# A nanobody against a Paenibacillus DUF6933 domain-containing protein

Target, a DUF6933 domain-containing protein from Paenibacillus: MEPARKRFKLLVIHKRYLKPTRMKGLTHMLLIKATKDTLKDLHINPEPVLETDLFFSWHVNIFTLYRKKNYVFMNDLSRLSLTISGIRSNQANRLQEIFITNLMRYLTLEDIPEKLIEFYIKNCNEMVITKTDNRSVRSTLNEIMMIMKSLEYNKDGFEDQDHRHKWNNRIIYKPIDYKEPIDVFIKELTDRYKNKG

Starting binder, a nanobody (VHH): EVQLVESGGGVVQPGGSLRLSCAASGSISSLNNMAWYRQAPGKQRELVALIYVVGSTDSADSVKGRFTISRVNAKDTVYLQMNSLRPEDTALYYCYMKQFVGLDVLYYWGQGTLVTVSS

In silico complex, binder last:
Amino acid sequence: MEPARKRFKLLVIHKRYLKPTRMKGLTHMLLIKATKDTLKDLHINPEPVLETDLFFSWHVNIFTLYRKKNYVFMNDLSRLSLTISGIRSNQANRLQEIFITNLMRYLTLEDIPEKLIEFYIKNCNEMVITKTDNRSVRSTLNEIMMIMKSLEYNKDGFEDQDHRHKWNNRIIYKPIDYKEPIDVFIKELTDRYKNKG
Amino acid sequence: EVQLVESGGGVVQPGGSLRLSCAASGSISSLNNMAWYRQAPGKQRELVALIYVVGSTDSADSVKGRFTISRVNAKDTVYLQMNSLRPEDTALYYCYMKQFVGLDVLYYWGQGTLVTVSS
């Protein structure tokens, strides 16, 4: 109950009592795989997960860009990325809302049909924050972070995040067979929408 | 509007070298990414090498260590240096560029330059 903070396996208690701890990861929840620095900034402990769906999993790291704190999210399957500024350390409870709002804005900018966007978002009703895995995704995330820092150093910035996302998500990477992340994301989204039960 | 013109293809013996050039007409911003692709007869088009706007490069495993992409911004030109050529490198080679104009993305392909590696 209380009071010492309970992890997800918790459990419970006024007159009610302990339930078996349940691992997250198989229910098409939004999985946020955060670096140590990101977890520290959010002041949270990661939850353990057993299995993941890469299309609904995103790695996140924190970095400074133009003297402001930014979170960069990268989709584990497609390498699609979002860079979001303005998330304060005490806003962990609003992270899901902030992420979903920025994702919806970007997908709309890419002219993805509203019904496909809604399908993706319906599978993001619950957010679970866990630790990073997948060395390949982490390497690609570091690569886009280095690219953004290099553009900052050369004063080759973007007008806003809309322009940044359009540019970033057309960088091709070896782990996705040198395809554009936006194309990989759209194809997977379309395939899943067509195969929804 | 940008047009891409490749040159430098030809016939060469195995083990030889060629240097392909891609000249772009029109304005090229530092945010554009450029690449070389190739298509052999009866095969799908495949990436050969790419250069990111920040100057870093990557290449396909089949040509790694043998082919090098480079860019000369002052001439709006991208090069592909091909060394230790093999018969399986025989293909039509294309230059490729993405141009960002505001929120619009424009994709350009050259017409291709033929490379034939034969003994």

The starting nanobody gathered all three CDR loops around the target's helical Trp167 and nearby Phe158 and Arg170. Its CDR2 and framework also reached a target loop carrying Ile172, Lys174 and Tyr178. Numbering is sequential along each chain, not by an antibody scheme; binder residues named here are numbered 107 or lower, target residues 109 or higher.

All structures and binding outcomes were computed, not measured. Each trial was built on and compared with the incumbent, the best design up to that point.

## The CDR loops around Trp167 and Arg170

Trial 1 made Y107S in CDR3, where the tyrosine hydrogen-bonded to the target's Arg170. The edit was predicted to be neutral, and the starting design remained the incumbent. Ser107 made no steady contact, and the binder's Lys98 lost its bond to the Arg170 backbone, while Leu103 gained packing on Lys166. The tyrosine's hydrogen bond seemed dispensable in this setting.

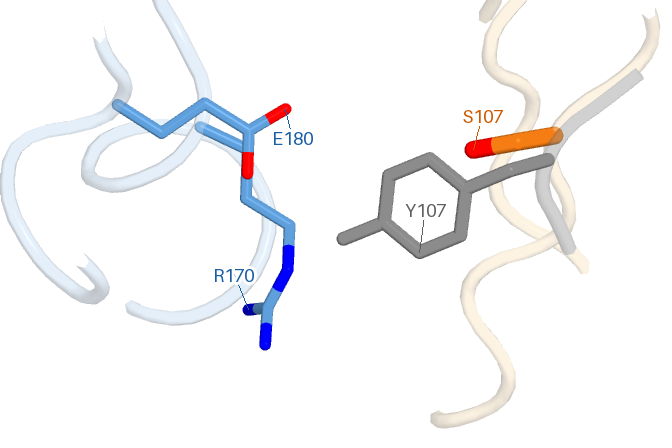
Y107S with target Arg170 and Glu180; in close-ups the old side chain is gray, the new one orange and target residues blue. Only one of the repeated predictions is pictured each time, with dashes for its possible hydrogen bonds; a bond that most other predictions lack is treated as absent in the text.

Trial 2 combined N33I+Y52R+F100L, one edit per CDR. Asn33 had grazed the target's Trp167, Tyr52 had packed on Ile171 and hydrogen-bonded to the Ile172 backbone, and Phe100 had lain against Trp167 and Arg170. The predicted effect was strongly positive, and this design became the incumbent. Ile33 packed on Trp167, Arg52 formed a salt bridge with Glu143 and leaned on Ile147, and Leu100 met Phe158, His163 and Trp167. Both the charge pair and the tighter nonpolar enclosure of Trp167 could have helped, but this trial could not separate them.

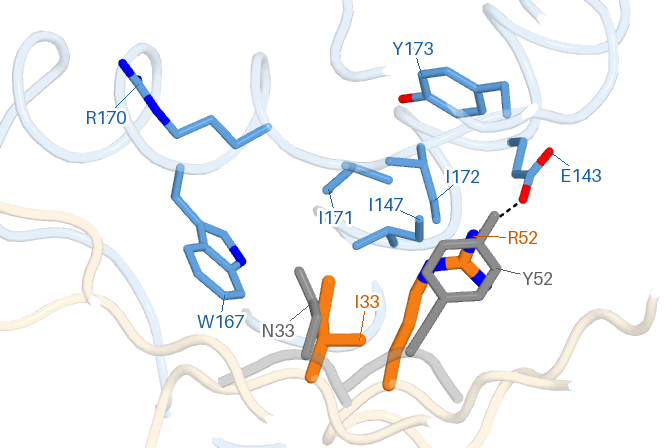
Y52R and N33I with target Glu143, Ile147, Trp167 and Arg170 through Tyr173.

Trial 3 applied the reversion L100F to the leucine nestled against Phe158, His163 and Trp167. It was predicted to be strongly deleterious. The complex could no longer be placed with confidence, so no new contacts could be read. With Ile33 and Arg52 present, leucine was clearly preferred, perhaps because a rigid ring fitted poorly among the target's aromatic side chains.

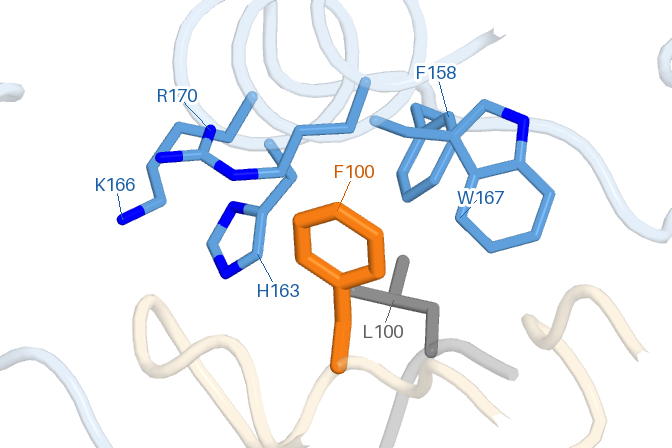
L100F with target Phe158, His163, Lys166, Trp167 and Arg170.

In trial 4, N32S shortened a CDR1 residue that only brushed the target's Trp167. The predicted effect was strongly negative. Ser32 brushed Trp167 just as lightly, so the contacts did not explain the loss. Asparagine may have helped to hold the loop's shape.

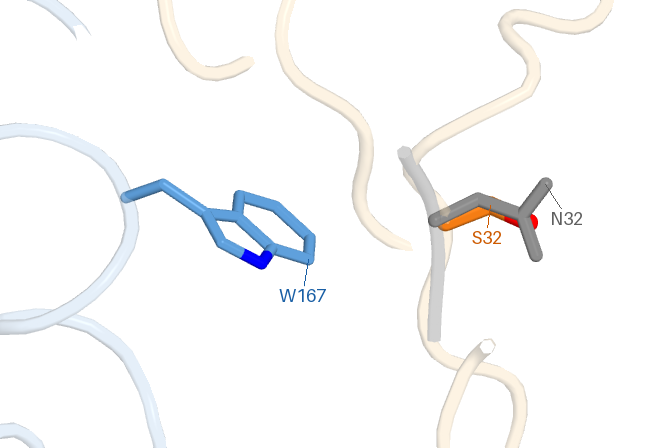
N32S with target Trp167.

Trial 5 placed V53P in CDR2, where the valine had marginal contact with Leu151. This was predicted to be highly deleterious. Pro53 packed on Trp167, but the binder's Lys98 and Val105 both lost their packing on that ring. Proline restricts the backbone and may have shifted how the nanobody sat against the tryptophan.

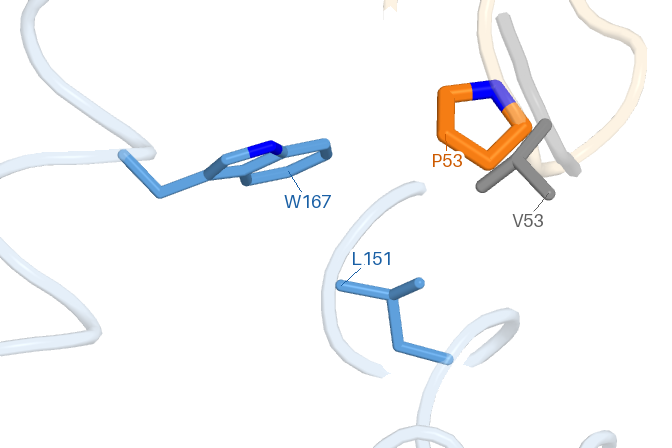
V53P with target Leu151 and Trp167.

Trial 6 changed CDR3 with Q99V+L100V+V105W. Gln99 had skimmed Trp167, Leu100 had packed on Phe158, His163 and Trp167, and Val105 on Trp167 and Arg170. Together the edits had a large negative predicted effect. Val99 made no steady contact, Val100 fell short of His163, and Trp105 kept the valine's partners. The binder's Ile33 and Lys98 came off Trp167, suggesting that the redistributed bulk disturbed the fit, though no single edit could be blamed.

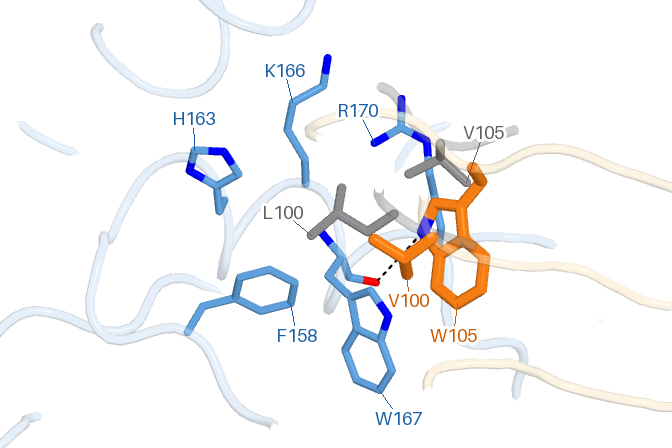
V105W and L100V with target Phe158, His163, Lys166, Trp167 and Arg170.

Trial 7 tested K98R. This CDR3 lysine packed on Trp167, hydrogen-bonded to the Arg170 backbone and formed a salt bridge with Glu180. The predicted effect was strongly negative. Arg98 kept both polar links but packed on Arg170 instead of Trp167, while Leu31, Ile33 and Leu100 each lost a nonpolar contact. Positive charge alone was apparently insufficient, and lysine's slimmer shape probably mattered too.

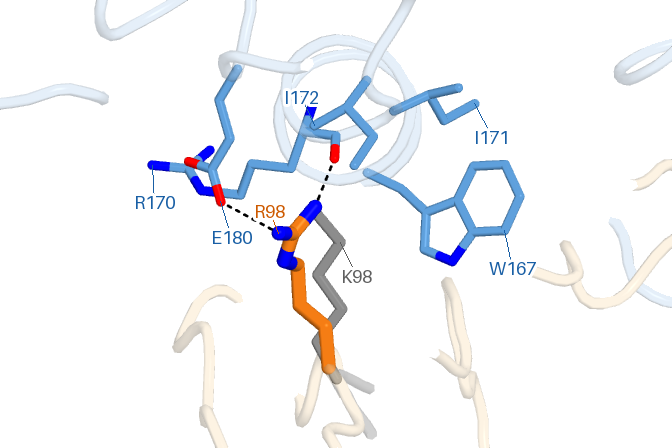
K98R with target Trp167, Arg170, Ile171, Ile172 and Glu180.

## CDR1, CDR2 and the flanks of the site

Trial 8 introduced I33Y, enlarging a CDR1 side chain that rested on Trp167. It was predicted to be neutral and was not kept. Tyr33 packed on Ile172 instead. The binder's Leu31 left Leu151 and Phe158, but it and Asn32 gained hydrogen bonds to Trp167. CDR1 appeared to rearrange, with gains roughly offsetting losses.

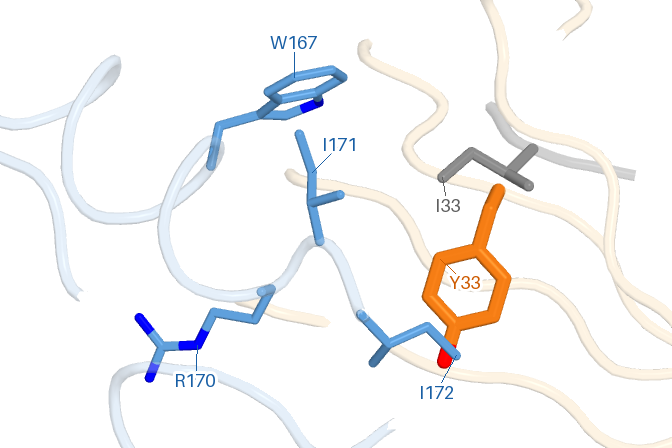
I33Y with target Trp167, Arg170, Ile171 and Ile172.

Trial 9 made S59D in CDR2, where the serine's backbone hydrogen-bonded to the target's Tyr178. The predicted effect was negligible, leaving the incumbent in place. Asp59 hardly reached Tyr178, but the binder's Lys64 no longer sat near the like-charged Lys174. Relief of that repulsion may have balanced the lost bond.

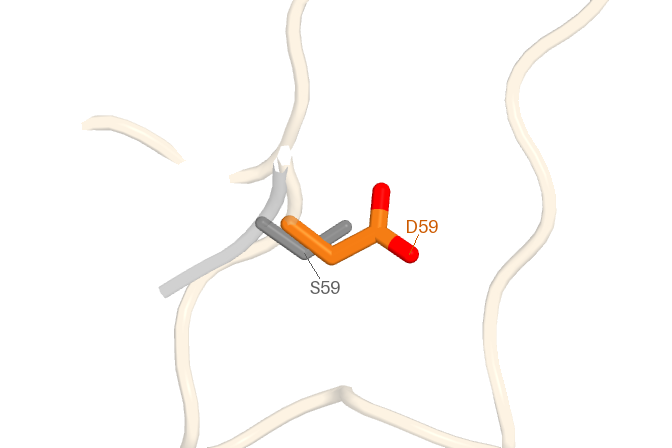
S59D, with no target residue close enough to be drawn.

Trial 10 brought together L50I+R52H+G102Y. Leu50 had packed on Ile172, Arg52 had engaged Glu143 and Ile147, and Gly102 had lain just within reach of His163. The combination was predicted to be strongly deleterious. Ile50 kept its contact and Tyr102 added little, while His52 only grazed Ile147 and Ile171. Histidine is shorter than arginine and mostly uncharged, so the missing salt bridge was a plausible, though not isolated, cause.

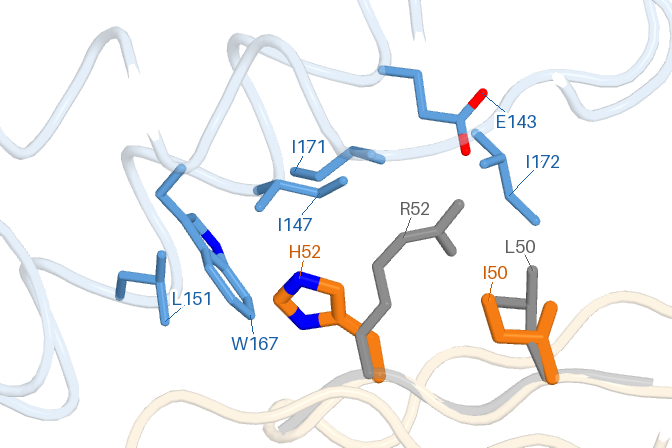
R52H and L50I with target Glu143, Ile147, Leu151, Trp167, Ile171 and Ile172.

Trial 11 combined L31Y+L50I+Y107A. Leu31 had packed on Leu151 and Phe158, Leu50 on Ile172, and Tyr107 had both packed on and hydrogen-bonded to Glu180. The predicted effect was negative and large. Tyr31 traded Leu151 for packing and backbone bonds at Asp156 and Gly157, Ile50 stayed on Ile172, and Ala107 lost contact. The new bonds apparently could not offset the losses, which included Arg52's packing on Ile147.

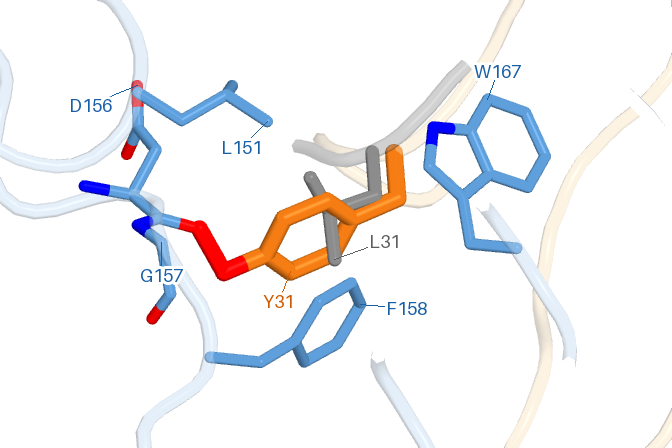
L31Y with target Leu151, Asp156, Gly157, Phe158 and Trp167.

In trial 12, L31I swapped the leucine on Leu151 and Phe158 for its isomer. The edit was predicted to be neutral and was set aside. Ile31 made a backbone hydrogen bond to Trp167, and Asn32 engaged Trp167 and Arg170, while Ile33 and Lys98 came off the tryptophan. As in trial 8, CDR1 seemed to find a comparable alternative arrangement.

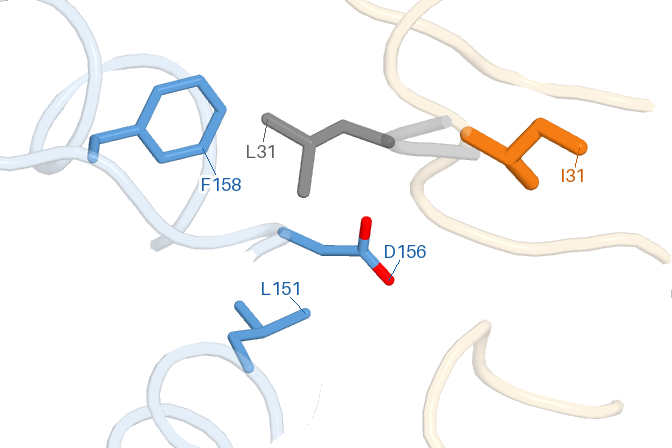
L31I with target Leu151, Asp156 and Phe158.

## Around Glu180 and Trp167

Trial 13 made Y96N at the base of CDR3, where the tyrosine had only a glancing contact with Glu180. No appreciable effect was predicted, and the incumbent stood. Asn96 made no steady contact, and the framework's Leu47 regained packing on Ile172. The ring at 96 probably contributed little to the interface.

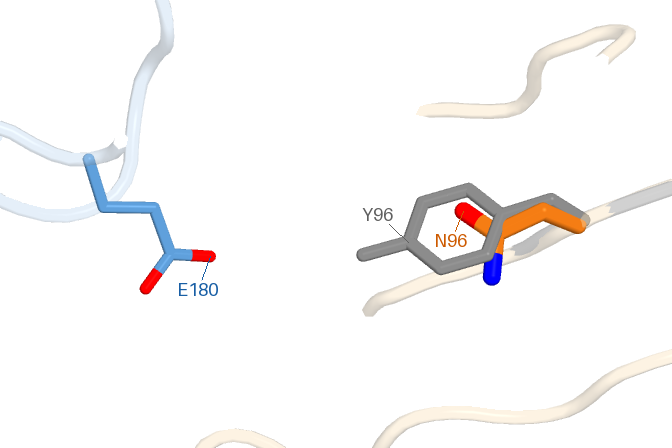
Y96N with target Glu180.

Trial 14, K98E, reversed the charge of the lysine linking Trp167, Arg170 and Glu180. It was predicted to be severely deleterious. Glu98 lost all three interactions and sat near the negative Glu180. Repulsion in place of a salt bridge was the likely cause, compounded by the lost packing.

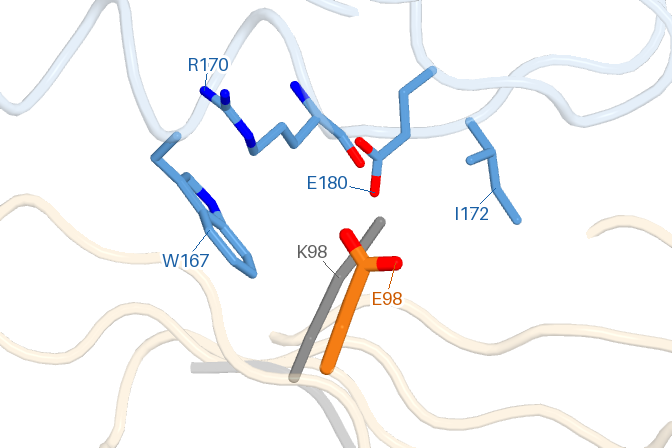
K98E with target Trp167, Arg170, Ile172 and Glu180.

Trial 15 put I33D at the CDR1 position lying against Trp167. The predicted effect was positive, and the design became the new incumbent. Asp33 still packed on Trp167, while the binder gained packing of Leu47 on Ile172, Leu50 on Tyr178 and Val54 on Ile147. No salt bridge to the target appeared, so the benefit may have been indirect, through better seating of the neighboring surface.

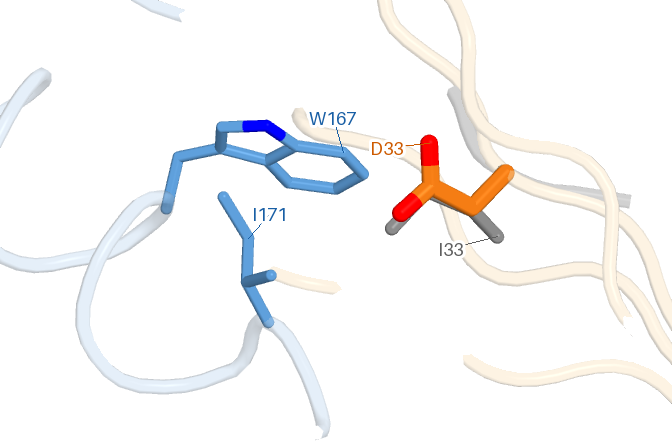
I33D with target Trp167 and Ile171.

Trial 16 joined L31D+N32S+K98L. Leu31 now packed on Leu151, Phe158 and Trp167, Asn32 brushed Trp167, and Lys98 held its three partners. The set was predicted to be deleterious. Asp31 and Ser32 scarcely met Trp167, and Leu98 packed on Trp167 and Arg170 without polar links. Backbone bonds from Gly102 to His163 and Leu103 to Lys166 may have partly compensated for the lost nonpolar packing and salt bridge.

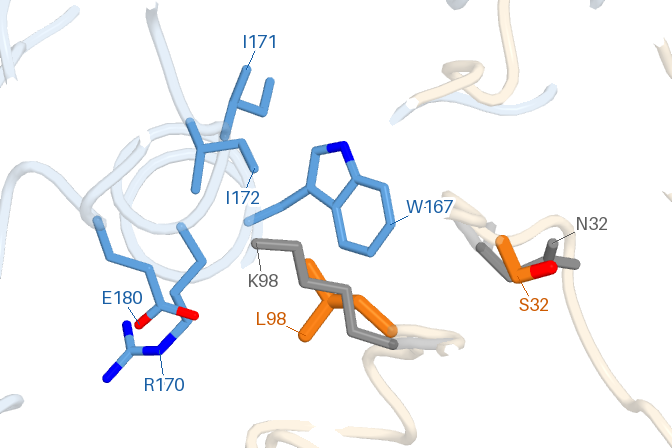
K98L and N32S with target Trp167, Arg170, Ile171, Ile172 and Glu180.

Trial 17 applied Q99Y+V105Y+Y107A to CDR3. Gln99 had grazed Trp167, Val105 had packed on Trp167 and Arg170, and Tyr107 had hydrogen-bonded to Arg170 and Glu180. A strongly negative effect was predicted. Tyr99 remained peripheral, Tyr105 kept only Arg170, and Ala107 lost contact. Lys98 also left Trp167, as in trial 6, hinting that a large ring at 105 crowded this area, although neither trial tested that alone.

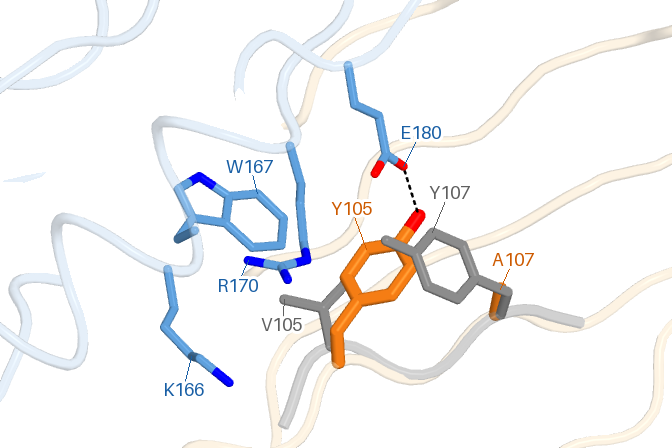
V105Y and Y107A with target Lys166, Trp167, Arg170 and Glu180.

Trial 18 combined L31I+R52Y+K98L. Leu31 had packed on Leu151, Phe158 and Trp167; Arg52 had engaged Glu143, Ile147 and the Ile172 backbone; and Lys98 had linked Trp167, Arg170 and Glu180. These edits were predicted to be strongly deleterious. Ile31 lost Leu151, Tyr52 kept the backbone bond but moved to Ile171, and Leu98 retained only Trp167. Since L31I had been neutral earlier, removing both salt bridges was the likelier cause.

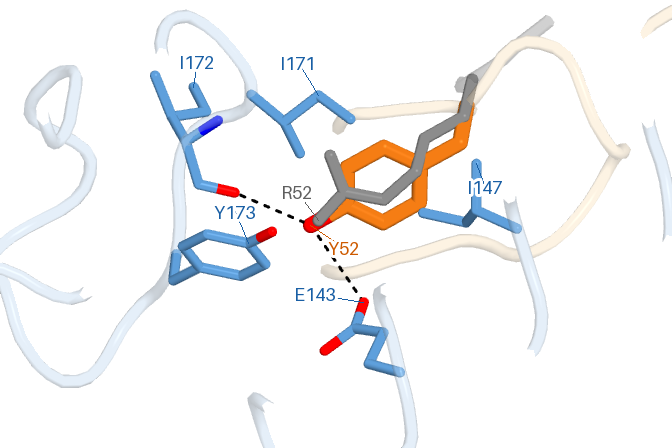
R52Y with target Glu143, Ile147, Ile171, Ile172 and Tyr173.

## The assembled interface

The best design overall came from trial 15 and carried N33D+Y52R+F100L relative to the start. Its predicted binding was far better than the starting nanobody's, and its interface was modelled with confidence.

Final binder: EVQLVESGGGVVQPGGSLRLSCAASGSISSLNDMAWYRQAPGKQRELVALIRVVGSTDSADSVKGRFTISRVNAKDTVYLQMNSLRPEDTALYYCYMKQLVGLDVLYYWGQGTLVTVSS

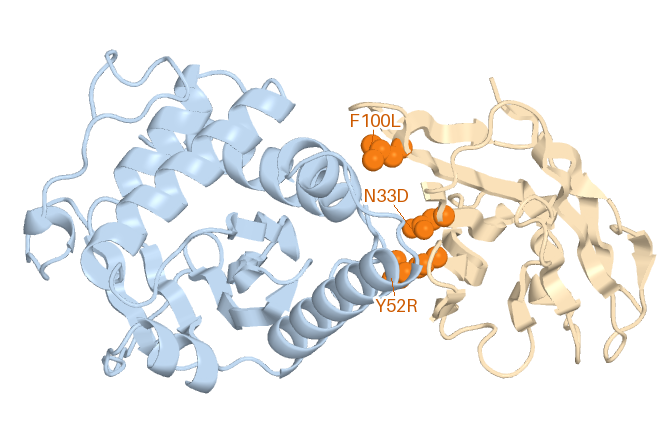
The whole final complex, with the target pale blue, the binder pale orange and side chains that differ from the start as orange spheres.

The predictions favored enclosing the target's Trp167 with medium-sized side chains from binder positions 31, 33, 98, 100 and 105. Leucine was preferred to phenylalanine at 100, leucine and isoleucine were comparable at 31, and aspartate surpassed isoleucine at 33. Alongside this core, Leu47 and Leu50 covered the target's Ile172 and Tyr178, and Val54 covered Ile147, Ser150 and Leu151.

They also favored positive partners for two target glutamates: lysine specifically at 98 for Glu180, and arginine at 52 for Glu143, though position 52 was never edited alone. Positions 59 and 96, and 107 in the starting design, each tolerated a substitution.

The predictions argued against arginine or glutamate at 98, phenylalanine at 100 in the remodelled interface, proline at 53 and serine at 32, and less certainly against large aromatics at 105. Keeping the existing packing around Trp167 and both salt bridges generally fared better than reaching for new contacts with larger side chains.